Substitutions in a nanobody against a bacterial FMN-binding domain-containing protein

The target is a bacterial FMN-binding domain-containing protein, or one domain of it: MSRLFPDARDYRTVALPLSAEKRDRIEERTGEEILPGQREEYQYYEMLNRDGVVIGYTQAVTQRGEFGAIEFVFGMDTTHTINTIYIQRARERDRTFRQDEFLETFVGLGIEGIDTLEDPAGEDATIATTGVTVGVRKALVSFEELVLAD

The starting nanobody, numbered sequentially rather than by an antibody scheme: DVQLVESGGGSVQAGGSLRLSCAASGKTSSIRTMGWFRQAPGKEREGVAAGWVGGPYTYYADSVKGRFTVSLDNAENTVYLQMNSLKPEDTALYYCAAIRRYLRGPPEPSDFKYWGQGTQVTVSS

The predicted pose of the binder on its target:
């Protein structure tokens, strides 16, 4: 909770219906299928300070891995720029996707960088590093289509 | 790790042009922002231009807007600085710099981890 937003004192879950039209558009823009459990509803969290003011947003992302789901969380500031990212749960055997050196490469990315995002691991790419990279793209596209575009 | 090598510096008369290059080698796949700094004699090192590898974000200092253009070639791991309409006050040692994060706003030397050795640009009246 406070790992992403040390000044947060509360949060609010926002749940938006995910229409077939929006689902198709997100899948077209990302090149990735929305997971079965995520096809009806999009959820994110508004992080609130002591005065109830939104100070950022949190998204939990799930991607398919080789040995099960890869679950990670990232936060955006109020300018919709990634400020932190961490792996919450994964059973992958490689270590690269869990390291700060890999994860910090997503910090500072916002909506304008969606189409140019590539796996930071390059030649060392794994199912897990690619999964996180695609998951970041999917989450940013979803936020743009469902939250920012009205 | 990452090595940066600048080239293209030299002497030119005011109004002339130069094109600086910065070749990156080593583990470059996670480089996200590259930039150009300069340091004139007796002055602090200042950010001149920067951009994200792959785009679209770019930044230019007010003193060079419209005259300098940064471009990045992902295939060659090379960043360029095209400098047109050069003035004597552009005389400086020019440095290439890089970092594994997406940076916005005016580049500061403390934000960058990898540095080239610099290439001299001298503009005469």
């Amino acid at each position: 909770m406070s790992r992403l937003f040390p000044d947060a004192r509360d949060y609010r879950t926002v749940a938006l219906p995910l229409s077939a039209e929006k689902r198709d558009r997100i899948e077209e823009r990302t090149g990735e299928e929305i997971l079965p459990g995520q096809r009806e509803e999009y959820q994110y969290y508004e992080m609130l300070n002591r005065d109830g003011v939104v100070i950022g947003y949190t998204q939990a992302v799930t991607q398919r891995g080789e040995f099960g789901a890869i679950e990670f969380v990232f936060g955006m500031d109020t300018t919709h720029t990634i400020n932190t990212i961490y792996i919450q749960r994964a059973r992958e055997r490689d270590r690269t996707f869990r390291q700060d050196e890999f994860l910090e490469t997503f910090v500072g990315l916002g909506i304008e960088g969606i189409d140019t995002l590539e796996d930071p691991a390059g030649e060392d790419a794994t199912i897990a590093t690619t999964g996180v990279t695609v998951g970041v793209r999917k989450a940013l596209v979803s936020f743009e289509e469902l939250v920012l575009a009205d | 790790d990452v090595q940066l090598v600048e080239s293209g510096g030299g002497s030119v008369q005011a109004g002339g042009s130069l094109r600086l290059s910065c070749a990156a080698s080593g583990k470059t796949s996670s480089i996200r922002t590259m930039g150009w700094f300069r340091q004139a004699p007796g002055k602090e090192r200042e950010g001149v231009a920067a951009g994200w590898v792959g785009g679209p974000y770019t930044y230019y200092a007010d003193s060079v807007k419209g005259r300098f253009t940064v471009s990045l070639d992902n295939a060659e791991n090379t960043v360029y600085l095209q400098m047109n309409s050069l003035k004597p006050e552009d005389t400086a040692l020019y440095y290439c710099a890089a970092i594994r994060r997406y940076l916005r706003g005016p580049p500061e030397p403390s934000d960058f981890k990898y540095w080239g050795q610099g290439t001299q640009v001298t503009v005469s009246s």

All structures and outcomes are computed rather than measured, with each effect drawn from a comparison of predicted interfaces.

What does P56D+Y102I do to the starting binder? It is predicted to bind far worse. Originally, P56 in the CDR2 loop rests against target E112, while Y102 in CDR3 lies across target T105, F106, G108 and L109 and makes a backbone-to-backbone hydrogen bond with V107. The variant cannot be placed reliably, and this trial cannot separate the two substitutions.

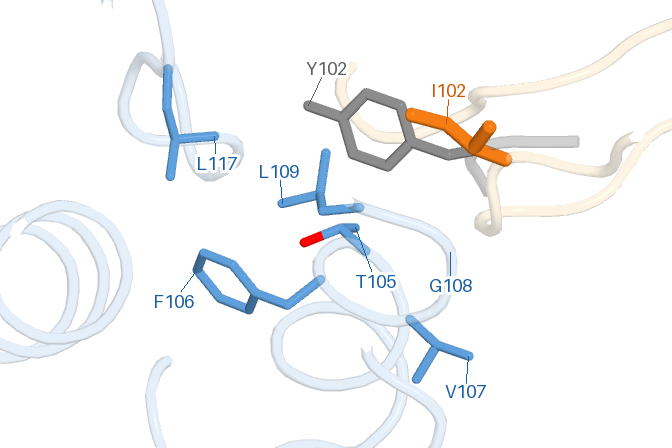
Y102I near target T105 to L109, with the old side chain gray, the new one orange and target residues blue. Each close-up shows one of several predicted models, with close polar atoms joined by dashes; a bond that most other predictions lack is treated as absent in the text.

What about Y102I alone? It scores far below the start, with no dependable binding position. Isoleucine is hydrophobic, but probably too short to cover the stretch that the tyrosine ring spans.

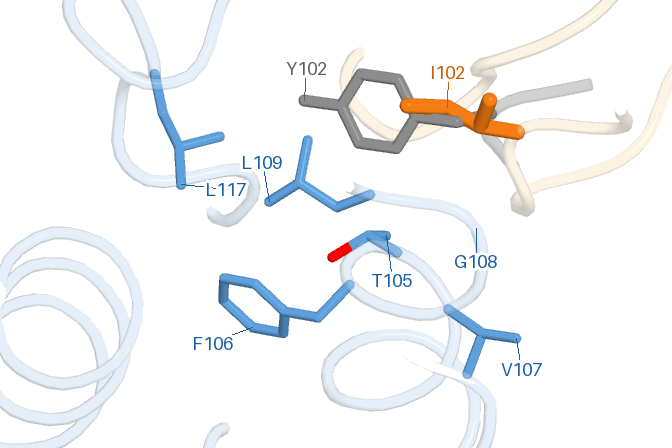
Y102I beside target T105 to L109 and L117.

How does R104S in CDR3 fare? Predicted affinity decreases sharply. The binder's arginine forms a salt bridge with target E112 and a hydrogen bond to the backbone of target G108. Serine lacks its charge and reach, which may explain why the variant's placement is uncertain.

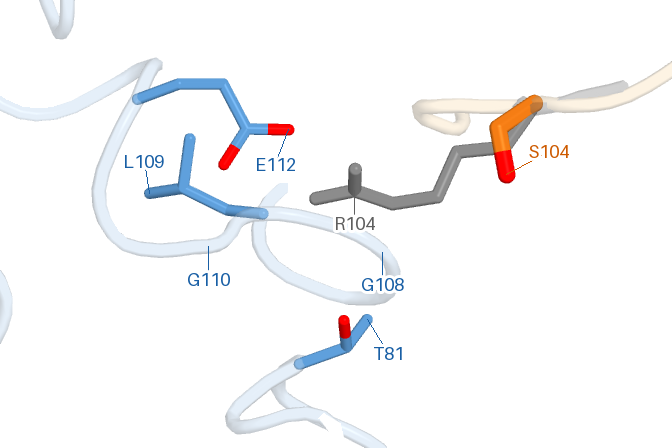
R104S laid onto the earlier pose, near target G108 and E112.

What does P56D do by itself? It scores below the start, though less severely than the pair, and its contacts are uncertain. Aspartate plausibly loosens a loop that proline stiffens, while bringing a negative charge close to target E112.

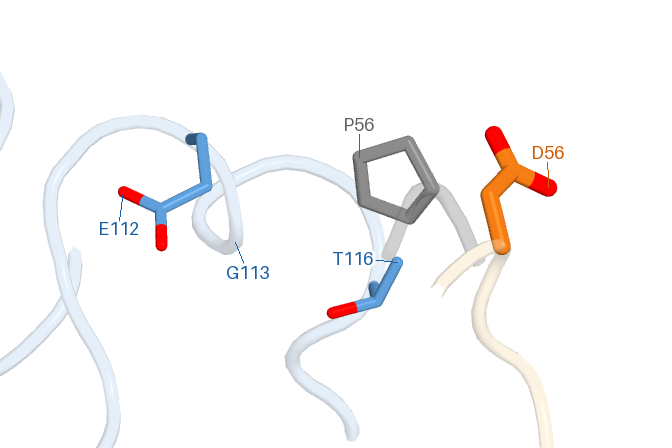
P56D beside target E112, G113 and T116.

What happens with S30R in CDR1? The predicted effect is strongly negative. The small serine sits against target P120, whereas the arginine variant has no clear docking position. A long, charged side chain may be hard to fit here.

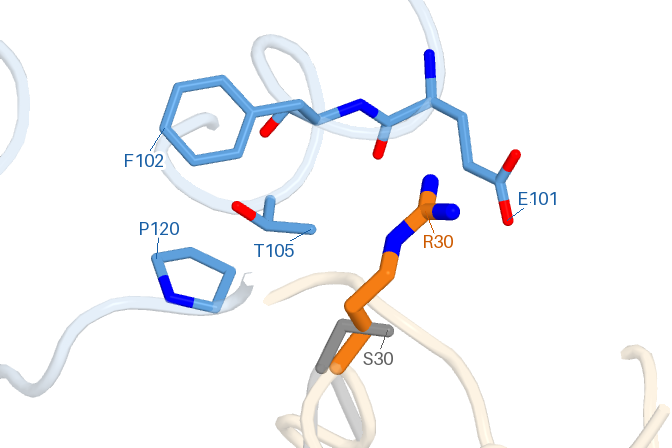
S30R laid onto the earlier pose, near target E101, T105 and P120.

And S30I? It is predicted to bind better and becomes the best design so far. Residue 30 trades target P120 for packing against target E101 and T105, whose side-chain carbons probably suit a compact nonpolar partner. Binder K27 gains a salt bridge to target E101, which binder R100 now touches too. Binder R32 gains contact with target T105 but loses its hydrogen bond to the target's E118 backbone.

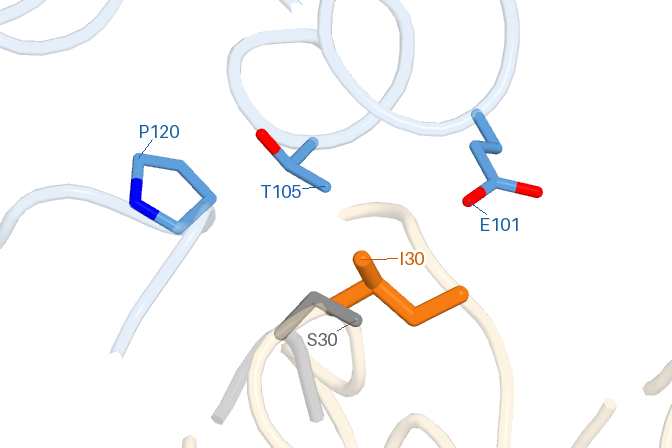
S30I beside target E101, T105 and P120.

With S30I kept, what does R104S do? It is computed to be highly unfavorable. Here the arginine touches target T81 as well as bonding to G108 and E112. Losing these links is the likely reason no reliable complex emerges.

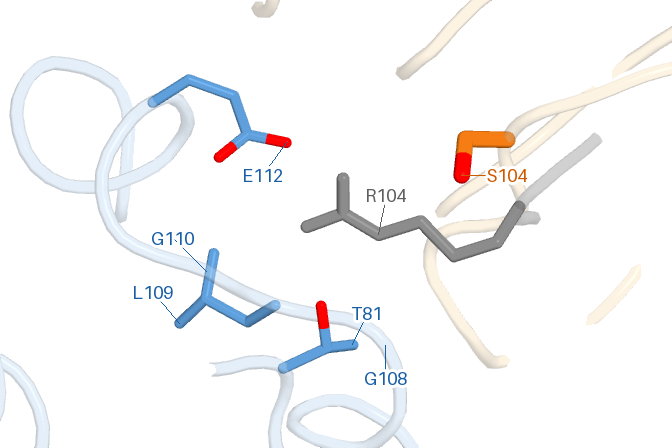
R104S laid onto the earlier pose, near target T81, G108 and E112.

How does Y102I fare alongside S30I? It scores far below the best design so far. The tyrosine covers all of target T105 to L109, and without it the binder's placement is unclear. The new CDR1 packing apparently cannot compensate.

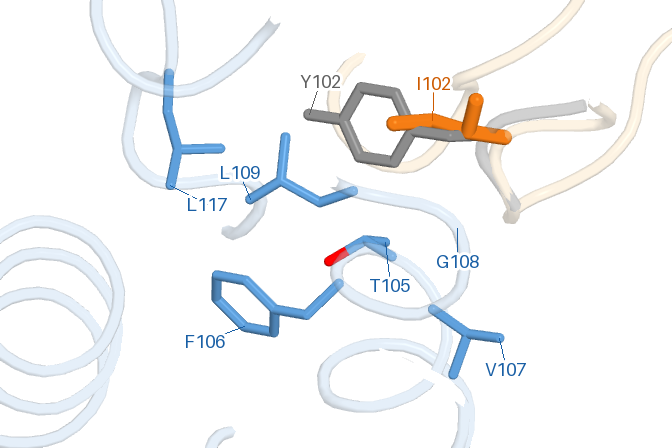
Y102I with target T105 to L109 and L117.

What if the substitution is Y102D? Predicted affinity decreases steeply, and no contacts can be assigned with confidence. Aspartate removes the ring and would put a charge against an uncharged stretch of the target, where shedding water is probably costly.

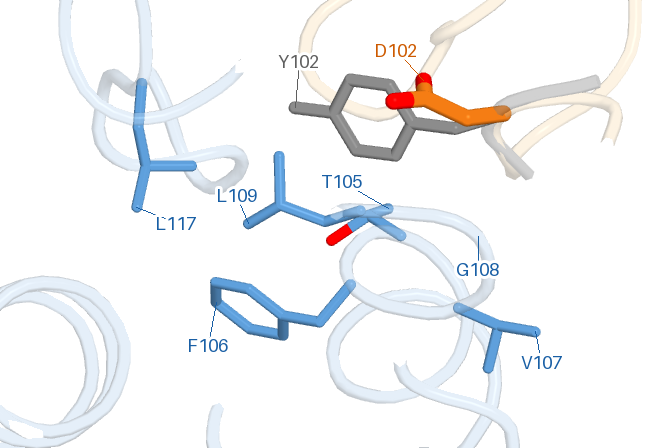
Y102D laid onto the earlier pose, near target T105 to L109.

What comes of G55Y+R101I? The pair is predicted to bind far worse, with no settled position. Binder G55 had hydrogen-bonded through its backbone to target T116, while binder R101 had a salt bridge to target E104 and contact with V107. Crowding in CDR2, the lost charge in CDR3, or both could be responsible.

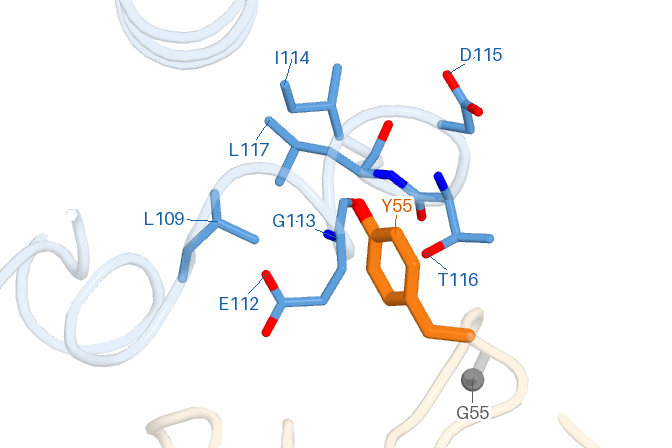
G55Y laid onto the earlier pose, near target E112 to L117.

How does S29N in CDR1 compare? It scores far below the best design so far. Serine hydrogen-bonds to the backbone of target P120, but asparagine only grazes target P120 to E123. Both are polar, so the bond seems to depend on the short reach of the hydroxyl.

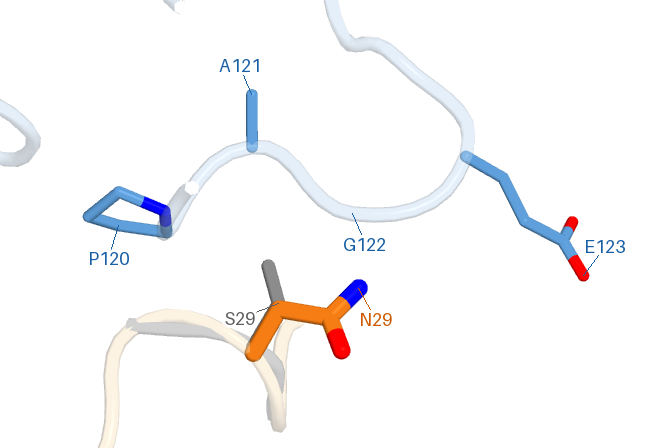
S29N beside target P120, A121, G122 and E123.

What does G54R in CDR2 do? Predicted affinity increases, and it joins S30I in the best design so far. Glycine only brushes target T116. Arginine makes a backbone hydrogen bond to that residue, lies against target E118 and forms a salt bridge with it. These added contacts plausibly account for the gain.

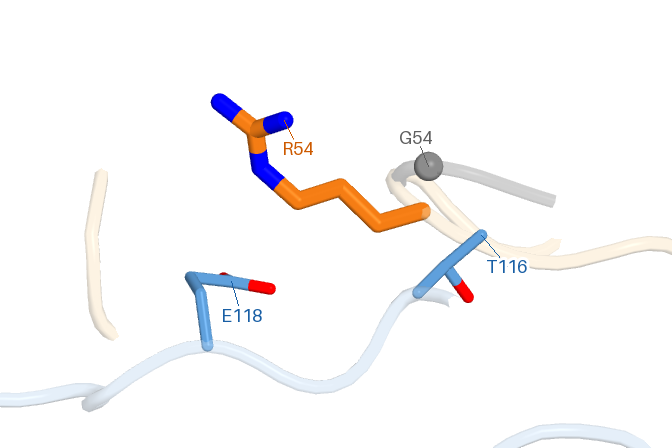
G54R beside target T116 and E118.

What does Y102I+R104S do to this design? The predicted effect is strongly negative, and the complex is poorly defined. The pair removes both the ring on target F106 to L109 and the charge paired with target E112. Each was very costly alone in earlier trials, and G54R evidently does not offset them together.

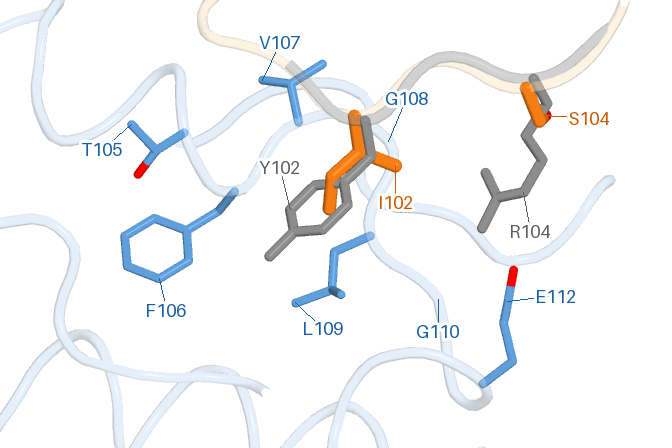
Y102I+R104S laid onto the earlier pose, near target T105 to G110 and E112.

How about R32N+K113H? It is computed to be favorable, and both substitutions are carried forward. In CDR1, asparagine keeps arginine's hydrogen bond to the backbone of target T105 but gives up its packing on T105 and P120. Binder residue 113, in CDR3, has no lasting target contact before or after. Elsewhere, binder K27 gains a salt bridge to target D124 and binder R100 meets target T105, while binder R54 loses its salt bridge to target E118. The smaller residue 32 may let its neighbors settle closer, but neither substitution is tested alone.

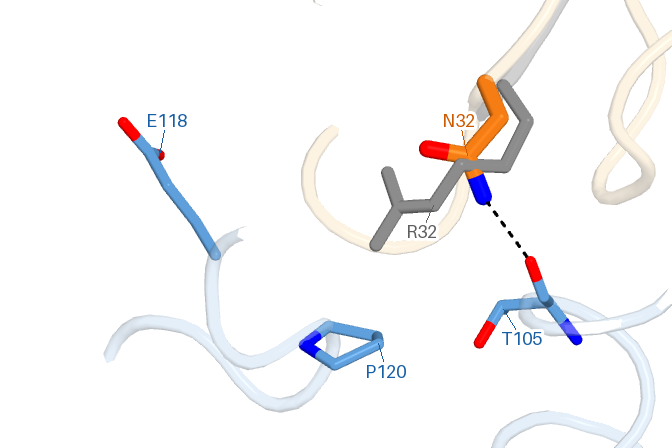
R32N beside target T105, E118 and P120.

With that pair in place, what is the effect of Y102I? The variant is predicted to bind far worse. As before, replacing the ring that covers target T105 to L109 leaves no trustworthy arrangement, suggesting that it anchors the interface.

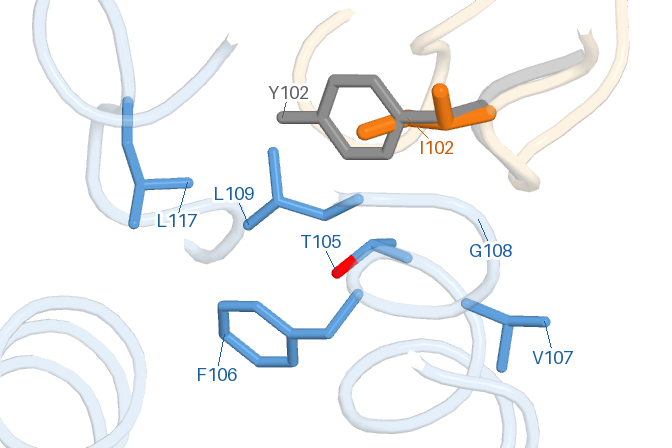
Y102I laid onto the earlier pose, near target T105 to L109 and L117.

And R104S in the same design? It scores far below the best design so far. The binder shifts, and serine hydrogen-bonds to the backbone of target G110 and E112, replacing arginine's salt bridge and its contacts with T81 and G108. Binder W52 gains packing on target L109, G113 and L117. However, binder K27 loses its links to target E101 and D124, and binder S29 its bond to target P120. The new contacts apparently cannot repay losses spread over two loops.

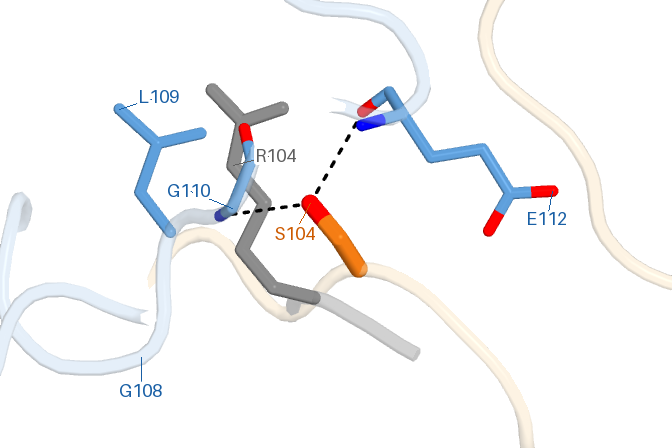
R104S with the old binder laid onto the new pose, near target G108, G110 and E112.

What does R54Y do? Predicted affinity decreases greatly. Arginine lies against target E118, whereas tyrosine merely skims target T116, and binder K27 loses its packing on target E101. A rigid, neutral ring may suit this acidic spot poorly, though the contacts do not fully explain so large a drop.

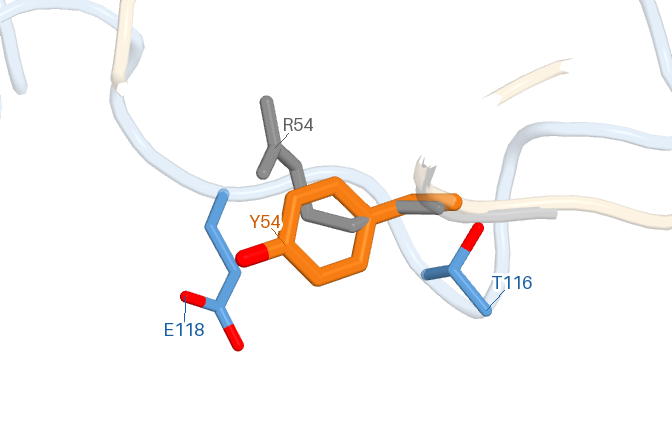
R54Y beside target T116 and E118.

Which design is best overall? It carries S30I+R32N+G54R+K113H, has a confidently modelled interface and is predicted to bind far better than the start: DVQLVESGGGSVQAGGSLRLSCAASGKTSIINTMGWFRQAPGKEREGVAAGWVRGPYTYYADSVKGRFTVSLDNAENTVYLQMNSLKPEDTALYYCAAIRRYLRGPPEPSDFHYWGQGTQVTVSS

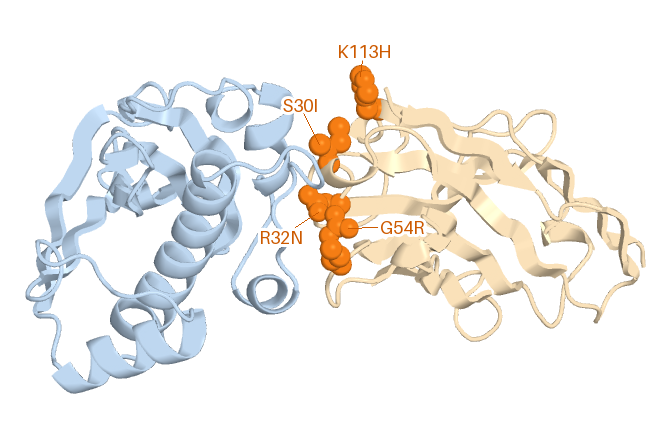
The whole final complex, with the target pale blue, the binder pale orange and side chains that differ from the start as orange spheres.

What does this target want from a binder? In CDR3, the predictions favor tyrosine at 102 to cover target T105 to L109, and arginine at 104 to reach target G108 and E112. In CDR1, they favor serine at 29 for the target's P120 backbone and nonpolar isoleucine at 30 against target E101 and T105. Asparagine at 32, favored together with histidine at 113, suffices to bond to the target's T105 backbone. In CDR2, they favor arginine at 54 beside target E118 and proline at 56 beside target E112. Binder K27, R100 and R101 supply further positive charge opposite target D124 and E104.

The predictions argue against isoleucine or aspartate at binder position 102, serine at 104, asparagine at 29, tyrosine at 54, aspartate at 56 and the pair G55Y+R101I. They also disfavor arginine at 30, so even on this acidic surface, positive charge appears to help only where the side chain fits.